# A nanobody against an actinomycete SRPBCC family protein

The nanobody covers a patch of helices, strand edges and loops on its target, an SRPBCC family protein from Actinomycetes. Aromatic side chains share this surface with charged and polar ones.

Target sequence: MRKKLITEVSGVVAAPVDRVWRALLDDRPRYEMKTELGEHTVAYQGGWWYRGEWAVVADPEGTRVIHRVYDVAERLSWAVTLVNKFFHGFDEQTRRSFAEGLARIGERLGCAARLT

Starting nanobody: QVQLVESGGGSVQAGGSLRLSCAASGRSLSTYFMAWFRQAPGKERENVAVIRWIDGSTYYAESVKGRFTISRDNAKNTVYLQMNSLKPEDTAVYYCAAQEFGGFFFGREGGYAYWGQGTQVTVSS

Predicted complex (target, then binder):
Amino acid sequence: MRKKLITEVSGVVAAPVDRVWRALLDDRPRYEMKTELGEHTVAYQGGWWYRGEWAVVADPEGTRVIHRVYDVAERLSWAVTLVNKFFHGFDEQTRRSFAEGLARIGERLGCAARLT
Amino acid sequence: QVQLVESGGGSVQAGGSLRLSCAASGRSLSTYFMAWFRQAPGKERENVAVIRWIDGSTYYAESVKGRFTISRDNAKNTVYLQMNSLKPEDTAVYYCAAQEFGGFFFGREGGYAYWGQGTQVTVSS
Repeated sequence: MRKKLITEVSGVVAAPVDRVWRALLDDRPRYEMKTELGEHTVAYQGGWWYRGEWAVVADPEGTRVIHRVYDVAERLSWAVTLVNKFFHGFDEQTRRSFAEGLARIGERLGCAARLT
Repeated sequence: QVQLVESGGGSVQAGGSLRLSCAASGRSLSTYFMAWFRQAPGKERENVAVIRWIDGSTYYAESVKGRFTISRDNAKNTVYLQMNSLKPEDTAVYYCAAQEFGGFFFGREGGYAYWGQGTQVTVSS
């Protein structure tokens, strides 16, 4: 499957990897999305262009959460200029939404969470 | 949740025109890509046109470029597909789709694509 990276964001949650991983999975999409689950990794596909990949790894301050968003539209050959035009502002929007999600996990676990 | 309802399909002679509408409800569309897809019998669903709601940027499949126009009406929360110079090859069920482009965290609908039920377009020669 062809995929093109649109944006990447990461942050740190001050809790052990297994705690953060469980919290991340409990906060999964309510709608049935195509899901690929691995060891501390999960990917979701939304049925059009979206593929969201998530990973957690150990960090000196707890757990690093990494989120990558890809374009996987098979029938849309996005020229570079079209990608730039269509995804203008996507990085900022993704970062803001990711920060809200990290804060939600931190509140649930009773710990600090920050963007990196 | 977003609900999408298509309308405007029907039968028309080759060379004719039709205008499809997709009324959206449930949420603001300001952070959405909206699209039209079509599926002809025995073929895979294909993208026809895309509009980015916030700024109105558009994309068209080569097969419809110059003949079809996607547009939006903010007040009505509706996306349109104006189809001109229709050909028998345009015969298909047309679907409206919506997907938020922002990166929402887990438990959100940011990556999920919403689909309408489709409207039939038949172009006779």

All structures and binding effects here are computed, with none measured in the laboratory. Numbering runs sequentially along each chain, without an antibody numbering scheme. Each mutant is made from and compared with the reference, meaning the best design so far.

## G107M

How does G107M compare with the reference in predicted affinity?

Result: It falls short and is dropped. In the reference, CDR3 residue G107 makes a backbone-to-backbone hydrogen bond with target D27. The mutant cannot be placed reliably, so its contacts are unknown. The loop may need glycine's small size or flexibility here.

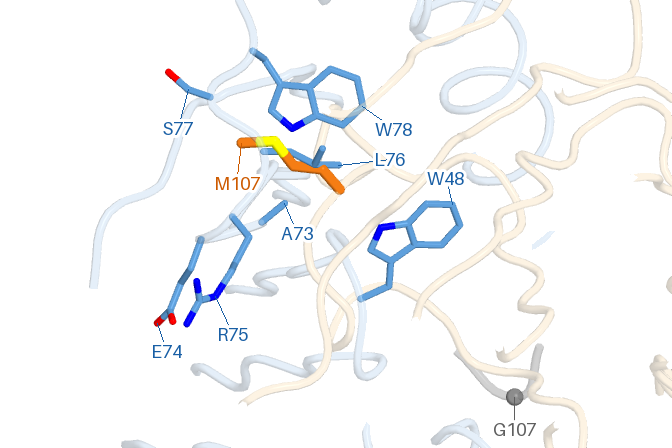
G107M overlaid on the earlier pose near target W48 and A73 to W78, with the old side chain gray, the new one orange and target residues blue. Here and below, any dashes link polar atoms that lie close in one sampled model; a bond that most other predictions lack is treated as absent in the text.

## E109R

Tighter or looser predicted binding after E109R?

Result: Neither, really, so the reference stays. Glutamate and arginine both lie against target Y31 from this CDR3 position. Elsewhere, binder F105 gains contact with target D27, while binder Q1 stops resting on Y31. Tolerance of either charge suggests that the side chain's carbon stem matters more than its tip.

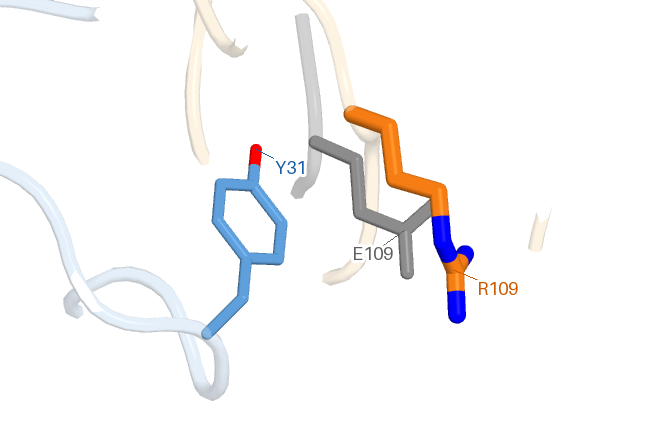
E109R with target Y31.

## Y114F

Is Y114F predicted to bind worse than the reference?

Result: No, it is about equivalent, and the reference stays. In CDR3, tyrosine only grazes target Y31, whereas phenylalanine settles against it. Binder R108 also gains a hydrogen bond to target S97. The hydroxyl appears dispensable, but the added contacts bring no clear benefit.

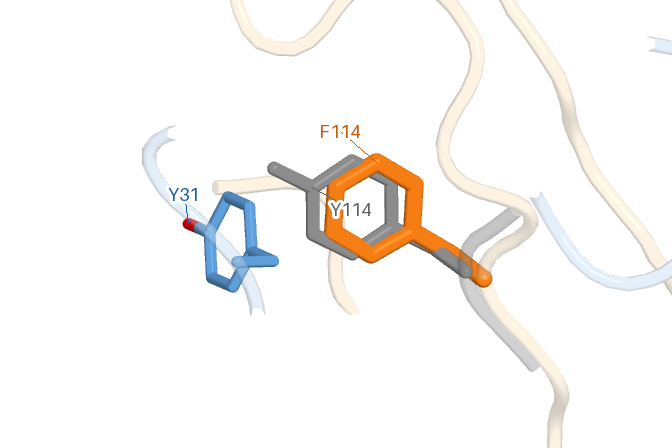
Y114F with target Y31.

## F33W+Y114F

Claim: F33W+Y114F is a better predicted binder than the reference. Agree or disagree?

Result: Agree, and both mutations carry forward. In CDR1, F33 sits among target W48, W49, F86 and F87. Tryptophan keeps these neighbors, reaches target F90 and hydrogen-bonds to the F86 backbone. F114 again rests against target Y31. Elsewhere, binder Y59 meets target K85, and binder R27 comes near the like-charged target R30.

Since Y114F alone changes little, F33W probably supplies the gain. Its larger ring system suits an aromatic cluster and offers an NH donor that phenylalanine lacks.

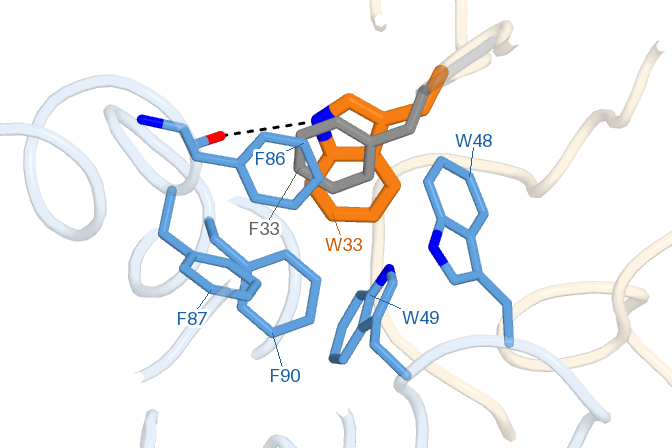
F33W with target W48, W49, F86, F87 and F90.

## W33H

Where does W33H stand against the reference in predicted affinity?

Result: It falls far short, and W33 stays. No dependable pose emerges to compare with tryptophan's fit in the target's aromatic cluster. Histidine can also donate a hydrogen bond, but it is smaller and more polar, suggesting that this site needs a broad hydrophobic face.

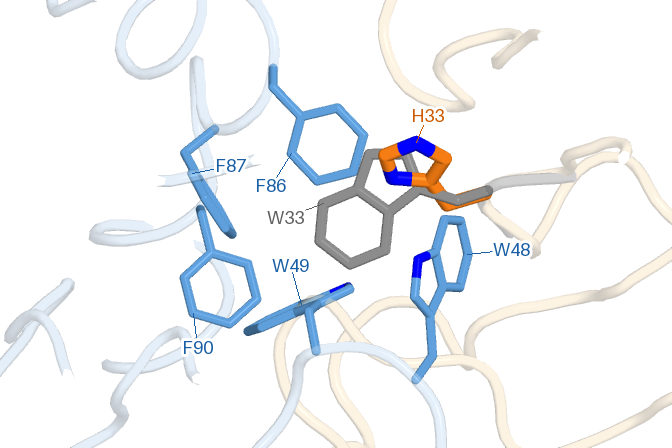
W33H overlaid on the earlier pose, with target W48, W49, F86, F87 and F90.

## E100R

Does E100R tighten or loosen predicted binding?

Result: It tightens it, and the mutant becomes the reference. Neither glutamate nor arginine at this CDR3 position touches the target consistently, so contacts do not explain the gain. Longer-range electrostatics or a change in loop shape might.

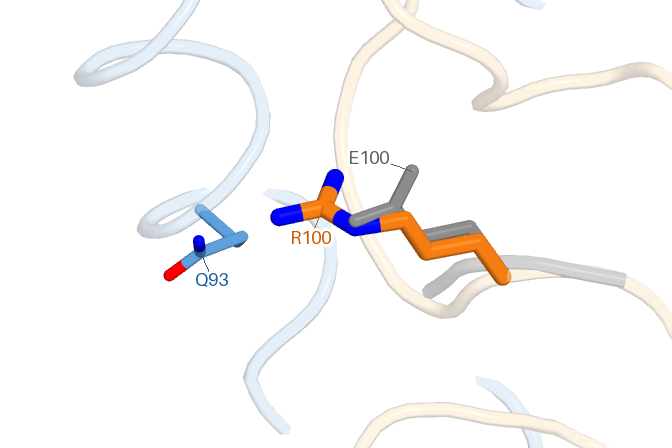
E100R with target Q93.

## V50T+Q99T

Is V50T+Q99T expected to bind worse than the reference?

Result: Yes, far worse, and both mutations are dropped. V50 in CDR2 lies against target W48 and F86, while T50 has no lasting contact. Q99 in CDR3 lies against target W48 and W49, while T99 instead hydrogen-bonds to target Q93. The pose shifts, and although binder F105 gains target S97, binder W33 loses both F90 and its bond to the F86 backbone.

Adding polarity at 50 and shortening 99 may undermine the fit around W48, but neither mutation can be blamed individually.

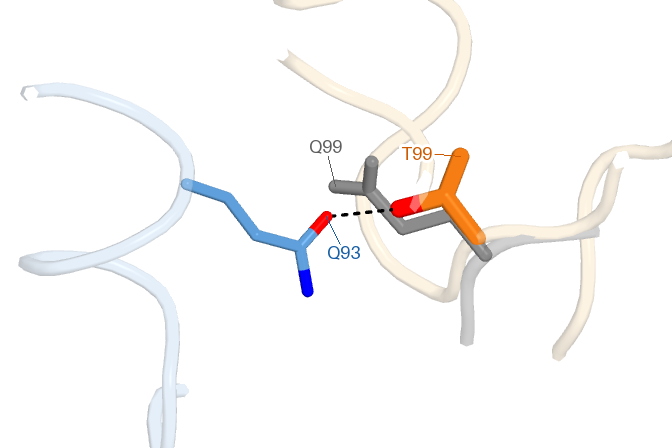
Q99T with target Q93, the old binder overlaid on the new pose.

## R100Y

Claim: R100Y improves on the reference's predicted binding. Agree or disagree?

Result: Disagree; it is predicted to bind worse, and R100 stays. Arginine has no persistent partner on the target, and tyrosine merely brushes target Q93. Arginine's advantage over both glutamate and tyrosine would fit a preference for positive charge, though the contacts cannot establish that.

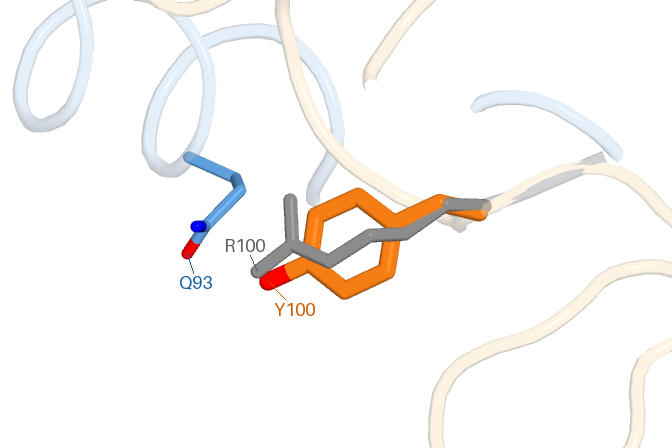
R100Y with target Q93.

## Y59F

How does the predicted affinity of Y59F compare with the reference's?

Result: It outperforms the reference and replaces it. In CDR2, Y59 lies against target L82, K85 and F86 and hydrogen-bonds to the backbone of K85 and F86. Phenylalanine gives up the bonds, keeps the neighbors and adds target W78. Binder F105 also gains target F98. A fully nonpolar ring may nestle better into this largely hydrophobic patch, outweighing the lost bonds.

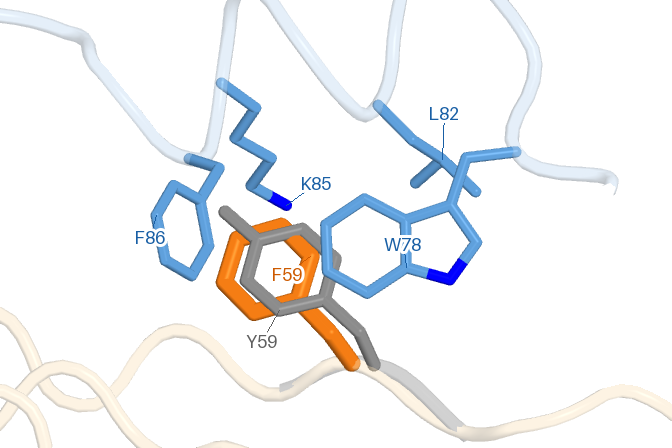
Y59F with target W78, L82, K85 and F86.

## F114R

With F114R, is predicted binding tighter or looser?

Result: Looser, so F114 stays. Phenylalanine rests against target Y31, while arginine finds no stable partner. Binder Q1 loses its backbone hydrogen bond to Y31, and binder F104 loses target P29 and Y50, although binder F106 gains packing with target R104. With tyrosine and phenylalanine performing alike, position 114 seems to prefer an aromatic ring.

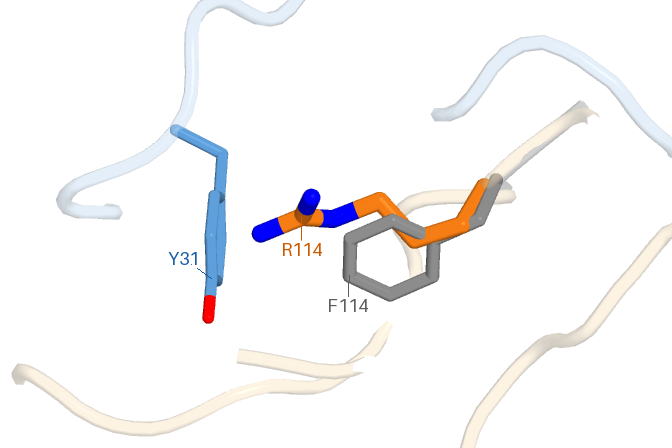
F114R with target Y31.

## G111F

Is G111F a worse predicted binder than the reference?

Result: Yes, much worse, and it is dropped. G111 in CDR3 lightly touches target M33, G46 and Y50, and the mutant's placement is too uncertain to interpret. There may be no room for a ring, or the loop may need a bend that glycine makes easily.

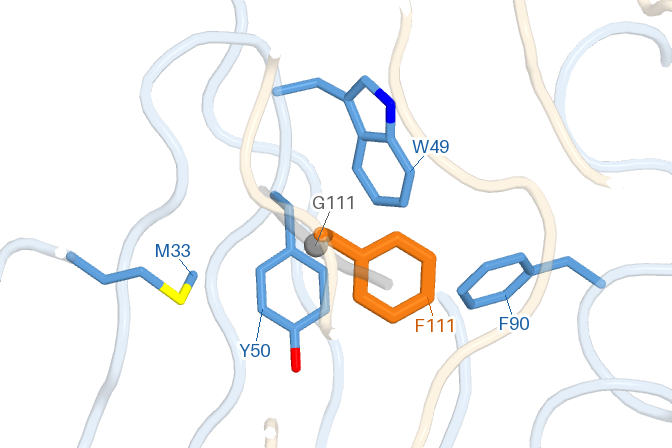
G111F with target M33, W49, Y50 and F90.

## R52N

Claim: R52N is expected to bind better than the reference. Agree or disagree?

Result: Disagree; predicted binding is far worse, and R52 stays. This CDR2 arginine hydrogen-bonds to the backbone of target K85, F86 and H88 and leans against F86 and H88. The mutant yields no trustworthy pose. Asparagine probably lacks the reach and the spread of donors needed to engage those carbonyls together.

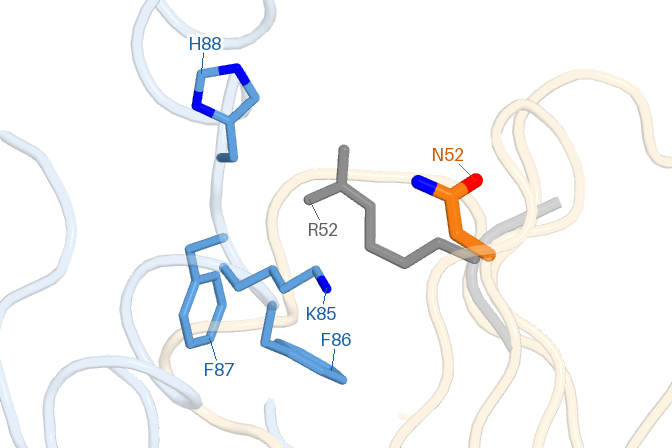
R52N overlaid on the earlier pose, with target K85, F86, F87 and H88.

## R52N+Y112A

How does R52N+Y112A rank against the reference in predicted affinity?

Result: Far below it, so neither mutation is kept. N52 only skims target K85, F86 and H88, without arginine's hydrogen bonds. In CDR3, Y112 lies against target Y31, whereas A112 meets target M33. Binder F105 also loses target F98. R52N alone is already very damaging, so the effect of Y112A remains unclear.

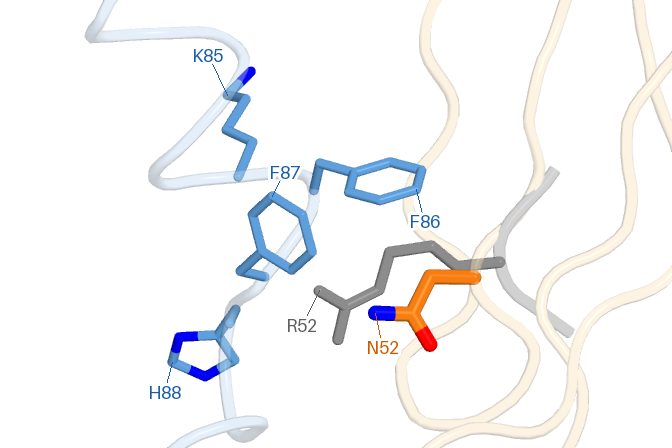
R52N in the double mutant, with target K85, F86, F87 and H88.

## F106A

Tighter or looser after F106A, by prediction?

Result: Much looser, and F106 stays. Its ring extends from CDR3 to target L24, D27 and W54, while its backbone hydrogen-bonds to target R104. The mutant has no reliable placement. Alanine could in principle make the same backbone bond, so the missing ring is the likelier cause.

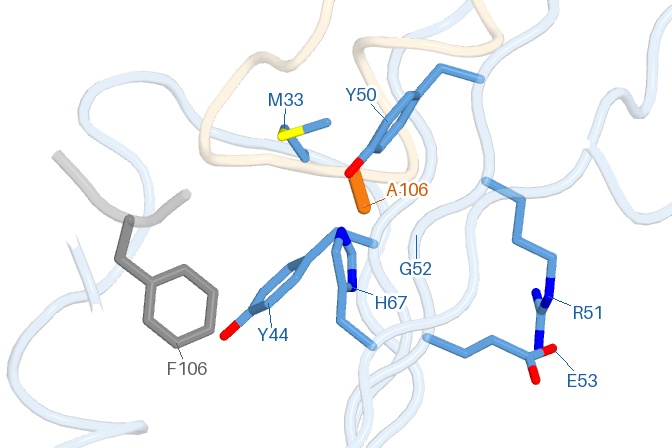
F106A overlaid on the earlier pose, with target M33, Y44, Y50 to E53 and H67.

## A113G

Does A113G have worse predicted binding than the reference?

Result: Yes, by a wide margin, and it is dropped. A113 in CDR3 makes a backbone-to-backbone hydrogen bond with target G46 and fits against G47 and W48. Glycine holds none of these contacts. Binder Y112 gains target M33, but binder Q1 loses its bond to target Y31 and binder F104 loses target Y50. The methyl group may both fill space and steady the backbone.

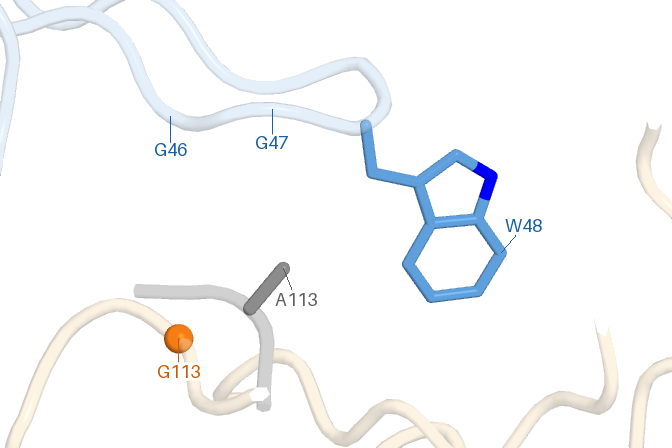
A113G with target G46, G47 and W48.

## The final design

The best design carries F33W+Y59F+E100R+Y114F. Its modelled interface is confident, and it is predicted to bind far better than the starting nanobody.

Final sequence: QVQLVESGGGSVQAGGSLRLSCAASGRSLSTYWMAWFRQAPGKERENVAVIRWIDGSTFYAESVKGRFTISRDNAKNTVYLQMNSLKPEDTAVYYCAAQRFGGFFFGREGGYAFWGQGTQVTVSS

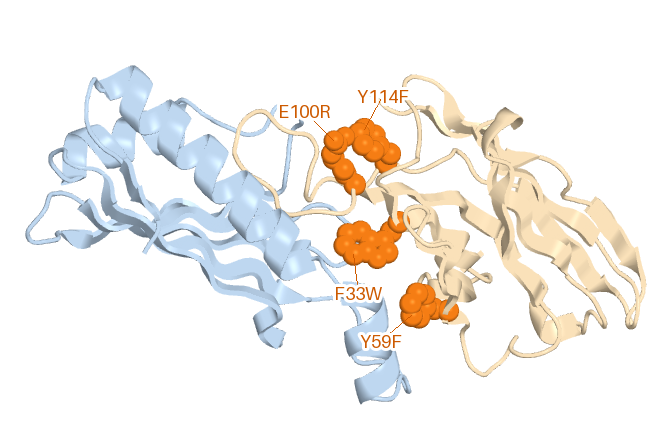
The final complex, with the target pale blue, the binder pale orange and side chains that differ from the start shown as orange spheres.

## What this target wants

The predictions favor hydrophobic coverage of the target's aromatic residues. That means tryptophan at binder position 33 for the cluster around W48 and F86, phenylalanine at 59 near W78 and L82, phenylalanine at 106 against L24 and W54, and an aromatic ring at 114 beside Y31. Binder F101, F104 and F105 extend this coverage, though no mutant tests them.

They also favor hydrogen bonds to the target's backbone, from arginine at binder position 52 and the main chain of alanine at 113. Arginine is preferred at 100 for reasons the contacts leave open, while 109 accepts either glutamate or arginine.

The predictions argue against shrinking binder residues 33, 52, 106 or 113, putting bulk in place of G107 or G111, placing arginine at 114, or changing V50 and Q99 together to threonine.